Our target is methylated-DNA--protein-cysteine methyltransferase from Pyrococcus furiosus.

Target sequence: MILEVRKFQVKNKAVYIGTLSEDKIFGIIFSIDEPEVIRHRIPTLINFLEKRLNKKLEIKEGNSGFSDVVFKTLIGKISNEEAAEFIEVSYLTKFERKLYIYLVENVKRGEVITYGELAKILNTSSRAVGAAVKRNPYPIIVPCHRVIGRKNPYLYTPKPEYKKFLLEVEGWTS

Starting minibinder sequence: MSLDEKVRRVDPRSTTFRGLLEQFNVYRQLRDRYRAQGYSLDEARRRALRESGISEAQFAKLYAQFGHVPDILDRIFDRQEAQQ

Structure prediction before any mutation:
Amino acid sequence: MILEVRKFQVKNKAVYIGTLSEDKIFGIIFSIDEPEVIRHRIPTLINFLEKRLNKKLEIKEGNSGFSDVVFKTLIGKISNEEAAEFIEVSYLTKFERKLYIYLVENVKRGEVITYGELAKILNTSSRAVGAAVKRNPYPIIVPCHRVIGRKNPYLYTPKPEYKKFLLEVEGWTS
Amino acid sequence: MSLDEKVRRVDPRSTTFRGLLEQFNVYRQLRDRYRAQGYSLDEARRRALRESGISEAQFAKLYAQFGHVPDILDRIFDRQEAQQ
Repeated sequence: MILEVRKFQVKNKAVYIGTLSEDKIFGIIFSIDEPEVIRHRIPTLINFLEKRLNKKLEIKEGNSGFSDVVFKTLIGKISNEEAAEFIEVSYLTKFERKLYIYLVENVKRGEVITYGELAKILNTSSRAVGAAVKRNPYPIIVPCHRVIGRKNPYLYTPKPEYKKFLLEVEGWTS
Repeated sequence: MSLDEKVRRVDPRSTTFRGLLEQFNVYRQLRDRYRAQGYSLDEARRRALRESGISEAQFAKLYAQFGHVPDILDRIFDRQEAQQ
């Protein structure tokens, strides 16, 4: 599995994008001004993938080009739908695929949806939606940052400042 | 226990898997300490290997799983810093 990490400038911030891939993207990690976040989160992502794939992963440094796909999605040069062709979804649950596909296809850049609205559409609970959003292995491409709480936009959000940044880059203000 | 005390307590002749993991964890903590002091990755690794007492053969058994990704990340970020 190829590990690529690249630095980009977006709205005067240093955005670091890391991808784990083979023919497709298996997982994405990003950080804003904090390269140490990449250092801490890549091992966690590897462990998550090893459990989902039920095998040990051999990691190599390489230039996959997939960090550029994520970057172009972030800045709106390609659509989430176009970018989603590059992600590996075979290890996802049926629920995760349904939720992530819905977001890619129906919640456009600059738009948002509430956890309650999404739960109603998918015939599930807001808590189940929140859990799946939190564990999204493809941030930016699968736009879970566009799922917000009605009264608290950062409900179920471990890093509210990262979500705020992604929404601001997309031109959304509360 | 301090890292210096852990280094002194490690038995360099241990062949148990637990003993090897303890040596490798000491290596990793020493490596990270030398990196924080400004040593290059290669020099930090060399010093940490010497002081941890882990043999090359024992190191190779654990490196792919526990040491490889941190070194990749350090090389990537060192390269990016040098380009700025």

Every structure and binding effect here is computed, and none is measured.

## Candidate 1: Leu41→Asp/Gln65→Arg

The predicted binding outlook for Leu41→Asp/Gln65→Arg is neutral, so the starting design remains the parent. Binder position 41, in helix 3, makes no lasting contact either way. In helix 4, Gln65 grazes target Lys56, whereas arginine hydrogen-bonds to target Asn47. Binder Asn25 also settles against target His40, yet these new contacts bring no net gain.

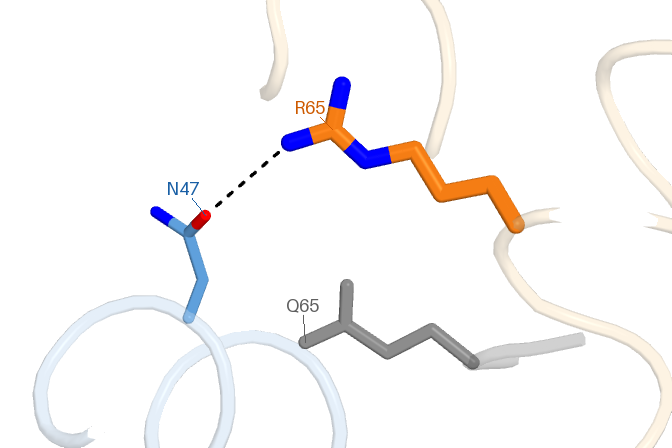
Gln65→Arg near target Asn47, with the old side chain overlaid in gray, the new one in orange and the target in blue. These views use one predicted model apiece and draw its polar contacts as dashes; the description keeps to bonds found in a majority of the models.

## Candidate 2: Asn25→Leu

Versus the parent, Asn25→Leu is predicted to bind about equally well, and is not kept. Asn25, in binder helix 2, has no stable partner on the target. The mutant's placement is uncertain, so we cannot say what leucine touches.

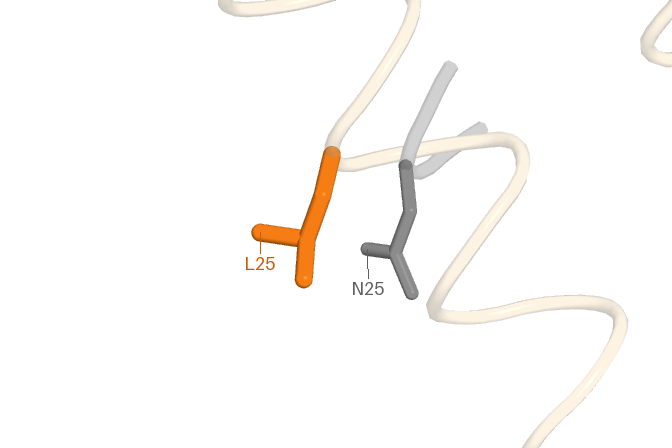
Asn25→Leu, with no target residue close enough to draw.

## Candidate 3: Glu22→Asp

Predicted affinity for the Glu22→Asp variant stays about the same, and the parent stands. Neither acid at this helix 2 position holds a steady contact here. Binder Ile72 loses its packing against target Lys60, apparently at little cost.

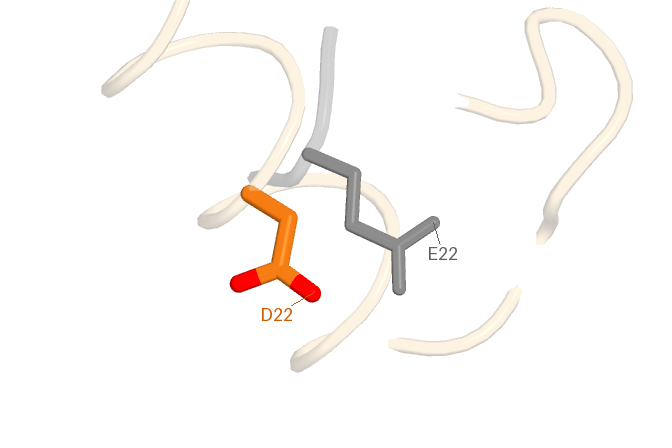
Glu22→Asp, with no target residue in drawing range.

## Candidate 4: Gln65→Trp/Arg79→Asn

Computed affinity following Gln65→Trp/Arg79→Asn turns out lower, and the pair is dropped. In the parent's helix 4, Gln65 brushes target Lys56 and Arg79 forms a salt bridge with target Glu61. Losing that charge pair could hurt, as could tryptophan's bulk, but the mutant has no reliable pose and neither mutation is isolated.

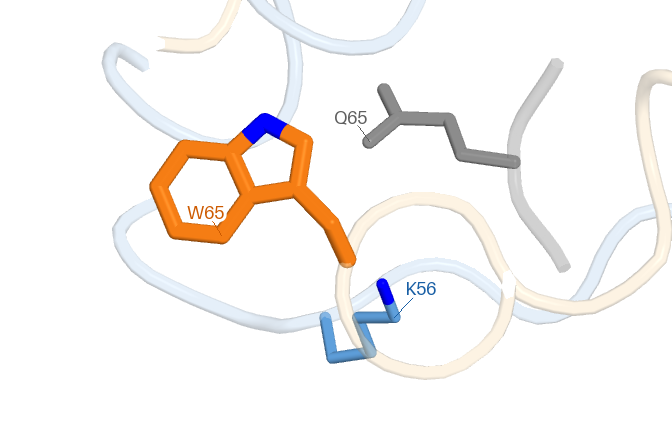
Gln65→Trp in overlay, beside target Lys56.

## Candidate 5: Gln23→Leu

The prediction flags Gln23→Leu as a possible affinity gain, and this becomes the parent. Neither residue, in binder helix 2, steadily touches the target, so contacts do not explain the result. Leucine may stabilize the helix or its packing within the binder.

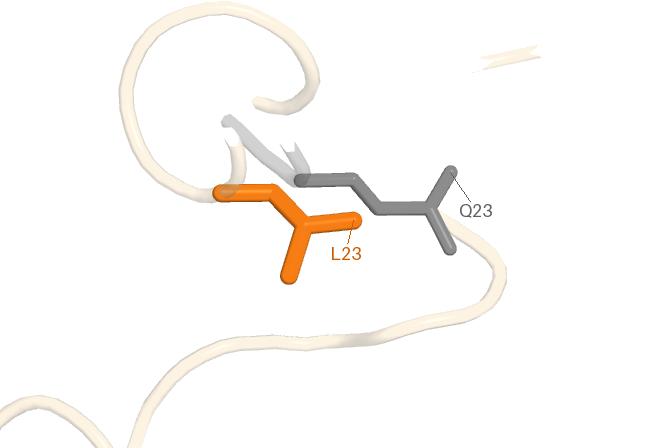
Gln23→Leu, with no target residue near enough to show.

## Candidate 6: Val69→Asp

Our calculations indicate that Val69→Asp strongly disfavors complex formation, so valine stays. From binder helix 4, it nestles against target Ile46 and Ile59, while the aspartate variant cannot be placed with confidence. The likely reason is that burying a carboxylate against two hydrocarbon side chains strips away its water and offers nothing in return.

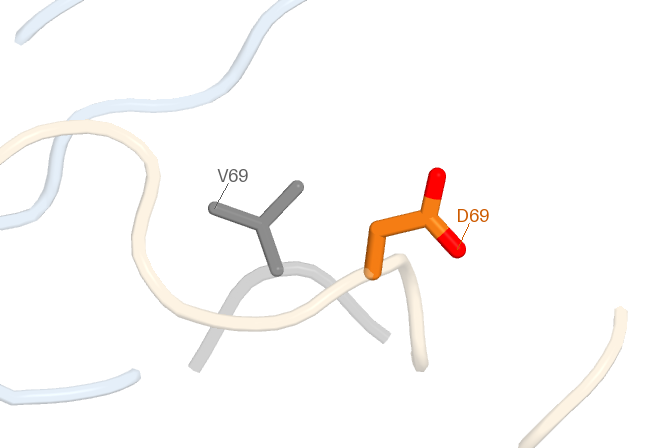
Val69→Asp in overlay, with no target residue in drawing range.

## Candidate 7: Gln65→Arg

For Gln65→Arg alone, the computed binding outlook is neutral, and the parent is unchanged. The side chain trades a glancing contact with target Lys56 for one with Asn47. In binder helix 2, Phe17 gains packing against target Thr44 and Asn47, and Leu21 against target Pro43. Again, extra contacts need not raise predicted affinity.

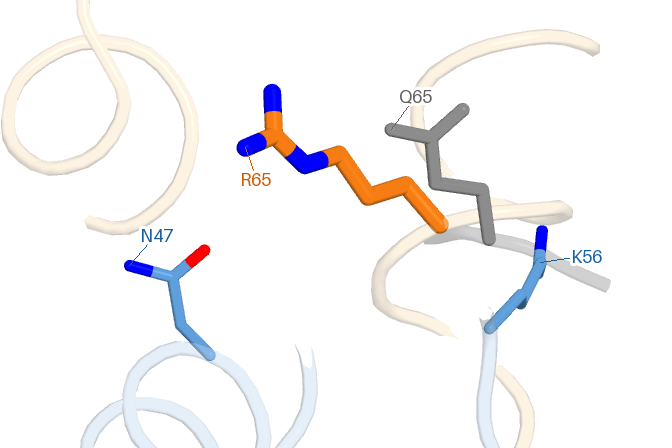
Gln65→Arg with target Asn47 and Lys56.

## Candidate 8: Asn25→Leu/Gln65→Lys

Compared with the parent, Asn25→Leu/Gln65→Lys is expected to bind better, and both mutations carry forward. Where Asn25 has no steady contact, Leu25 rests against target His40. Lys65 only skims target Lys56, as glutamine does. Binder Phe17 also gains packing against target Pro43, Thr44 and Asn47.

A better-seated helix 2 is a plausible explanation. But remember that Asn25→Leu alone is neutral in the starting design, so we cannot hand leucine the credit.

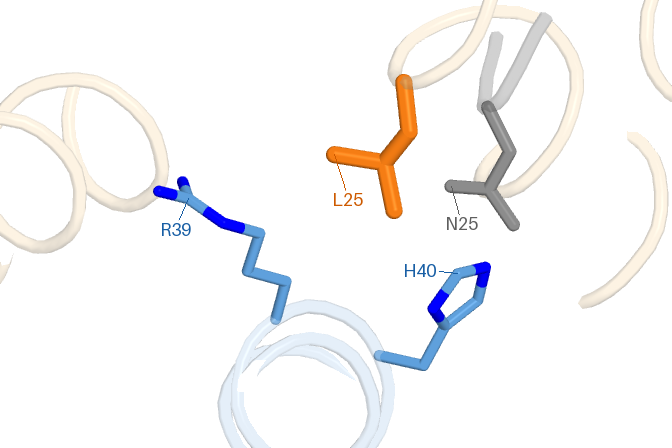
Asn25→Leu in overlay, with target Arg39 and His40.

## Candidate 9: Pro12→Leu/Glu56→Pro

Predicted affinity for Pro12→Leu/Glu56→Pro holds roughly level, and neither mutation is kept. Binder position 12 lies in a loop and 56 in helix 4, both without lasting target contacts before or after. The parent's hydrogen bond from Glu22 to target His40 disappears, as does Leu73's packing against target Leu3, with no evident penalty.

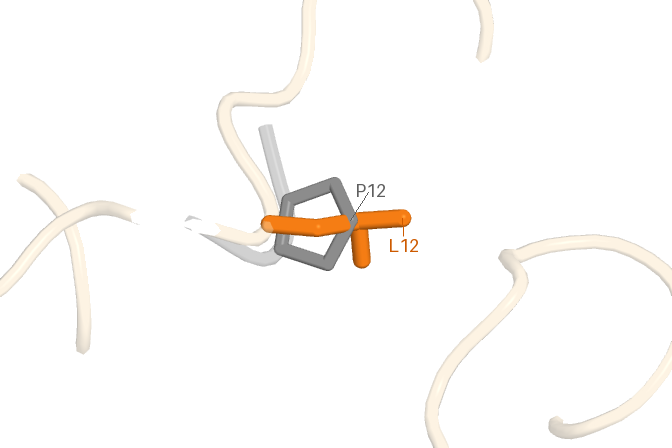
Pro12→Leu, with no target residue close enough to draw.

## Candidate 10: Asp74→Tyr

Modelled affinity after Asp74→Tyr comes out far lower, so aspartate stays. Asp74, in binder helix 4, makes a salt bridge with target Arg39, and the mutant yields no trustworthy pose. Tyrosine removes the negative charge and adds a large ring, either of which could disrupt this site.

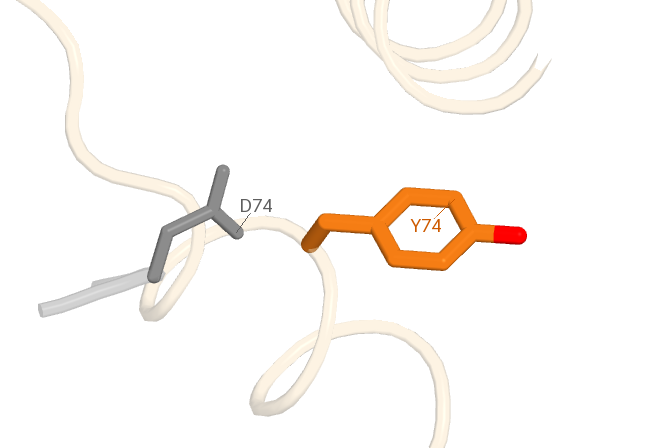
Asp74→Tyr in overlay, with no target residue near enough to show.

## Candidate 11: Asp4→Glu/Gln58→Arg

Asp4→Glu/Gln58→Arg is flagged as making little difference to predicted affinity, and is set aside. These positions, in binder helices 1 and 4, have no steady target partners in either form, which fits the outcome.

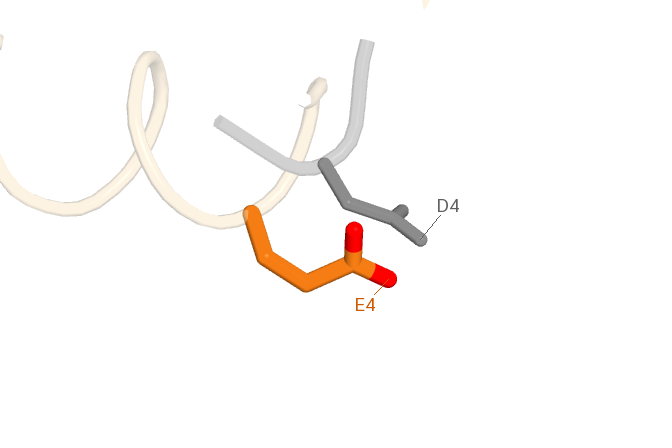
Asp4→Glu, with no target residue in drawing range.

## Candidate 12: His68→Glu/Gln80→Asp

The calculations suggest that His68→Glu/Gln80→Asp weighs heavily against complex formation, and the pair is discarded. In binder helix 4, position 68 loses its light touch on target Ile59. Gln80's hydrogen bond to the backbone of target Val5 gives way to faint aspartate contacts with target Lys7 and Tyr16, perhaps because aspartate is shorter and lacks an amide donor.

Elsewhere, binder Ile72 gains target Lys60 but loses Ile59, while binder Phe17 and Leu73 let go of target Pro43 and Leu3, respectively. Either new acid could be responsible.

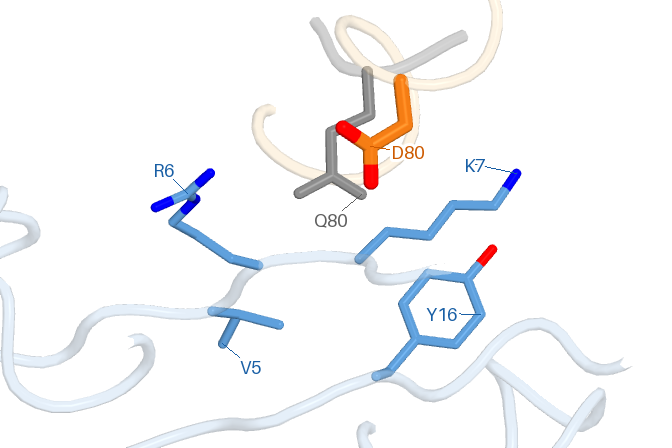
Gln80→Asp with target Val5, Arg6, Lys7 and Tyr16.

## Candidate 13: Tyr27→Arg/Pro70→Ala

The predicted binding outlook for Tyr27→Arg/Pro70→Ala is strongly positive, giving us a new parent. Position 27, in binder helix 2, has no stable target contact either way, and position 70, in helix 4, just grazes target Arg39 as either residue. The new packing appears elsewhere: binder Leu25, His68 and Ile72 meet target Arg39, Ile59 and Lys60, respectively.

Alanine supplies the backbone hydrogen-bond donor that proline lacks, so helix 4 may settle more comfortably. That is an inference, and Arg27 may contribute too.

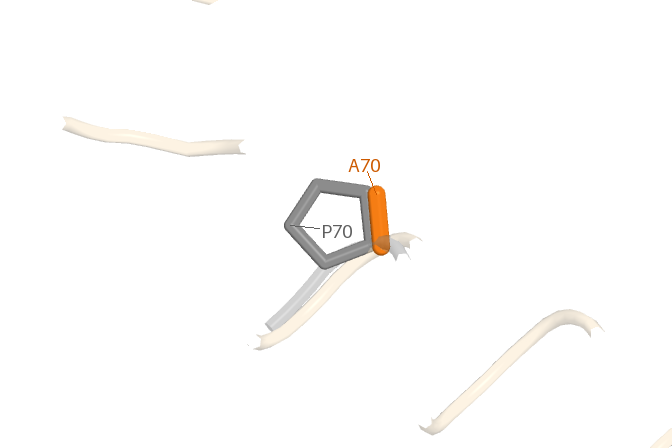
Pro70→Ala, with no target residue close enough to draw.

## Candidate 14: Leu25→Asp/Gln80→Leu

Against the parent, Leu25→Asp/Gln80→Leu is predicted to bind worse, and is not kept. Binder position 25 exchanges packing against target Arg39 and His40 for a hydrogen bond to His40. Position 80 does the reverse, giving up its bond to the target's Val5 backbone to lie against Lys7 and Tyr16.

Binder Arg28 and Gln29 pick up target Glu36, by salt bridge and packing respectively, and Leu73 gains target Ile42. Meanwhile, binder Glu22 loses its bond to target His40, and binder His68 and Phe77 lose packing against target Ile59 and Val5. The losses seem to outweigh the gains, though we cannot separate the two mutations.

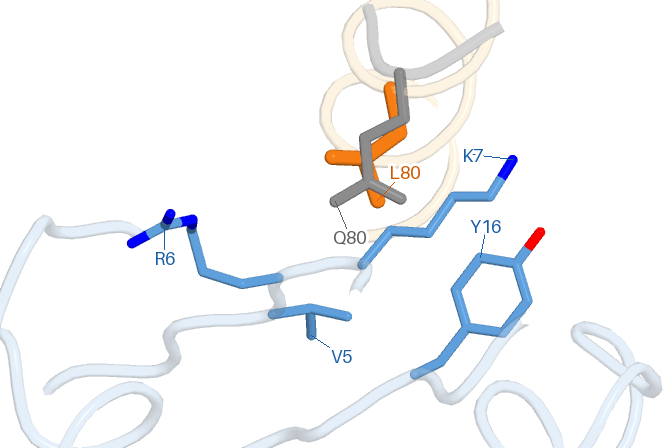
Gln80→Leu with target Val5, Arg6, Lys7 and Tyr16.

## What this target wants

The best design is candidate 13, carrying Gln23→Leu/Asn25→Leu/Tyr27→Arg/Gln65→Lys/Pro70→Ala. It is predicted to bind far better than the start, with a confidently modelled interface.

Final sequence: MSLDEKVRRVDPRSTTFRGLLELFLVRRQLRDRYRAQGYSLDEARRRALRESGISEAQFAKLYAKFGHVADILDRIFDRQEAQQ

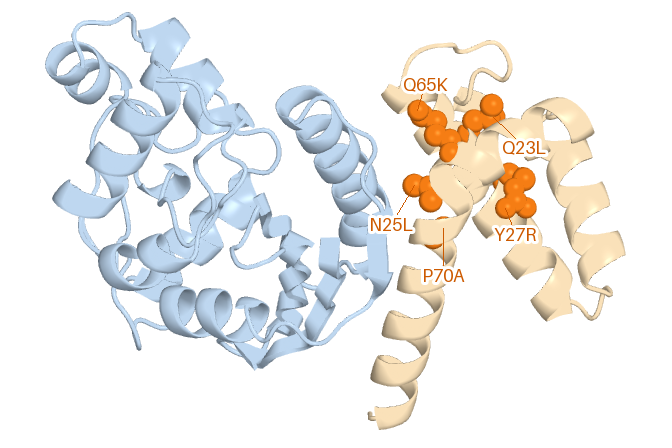
The final complex, with the target in pale blue, the binder in pale orange and side chains that differ from the start as orange spheres.

The predictions favor a hydrophobic face on binder helix 4. Val69 covers target Ile46 and Ile59, Ile72 lies along target Ile59 to Glu61, and Leu73 meets target Leu3 and Arg39. Ile76 and Phe77 share target Val5, with the aromatic ring also reaching target Tyr16, Pro35, Ile38 and Arg39. Of these binder residues, only Val69 is tested by mutation.

Around that face, the favored design has matching polar groups: acidic Asp74 for target Arg39, basic Arg75 and Arg79 for target Glu61, and His68 and Gln80 to hydrogen-bond to the target backbone at Ile59 and Val5. Binder helix 2 adds nonpolar Phe17, Leu21 and Leu25 along the target helix from Arg39 to Asn47, while Glu22 bonds to target His40.

The predictions argue against aspartate at binder position 69 and tyrosine at 74 and, less directly because the mutations come in pairs, against replacing Leu25, His68, Arg79 or Gln80. They favor keeping these anchors while exploring nearby positions in the same helices, where even a residue with no steady target contact can improve predicted binding.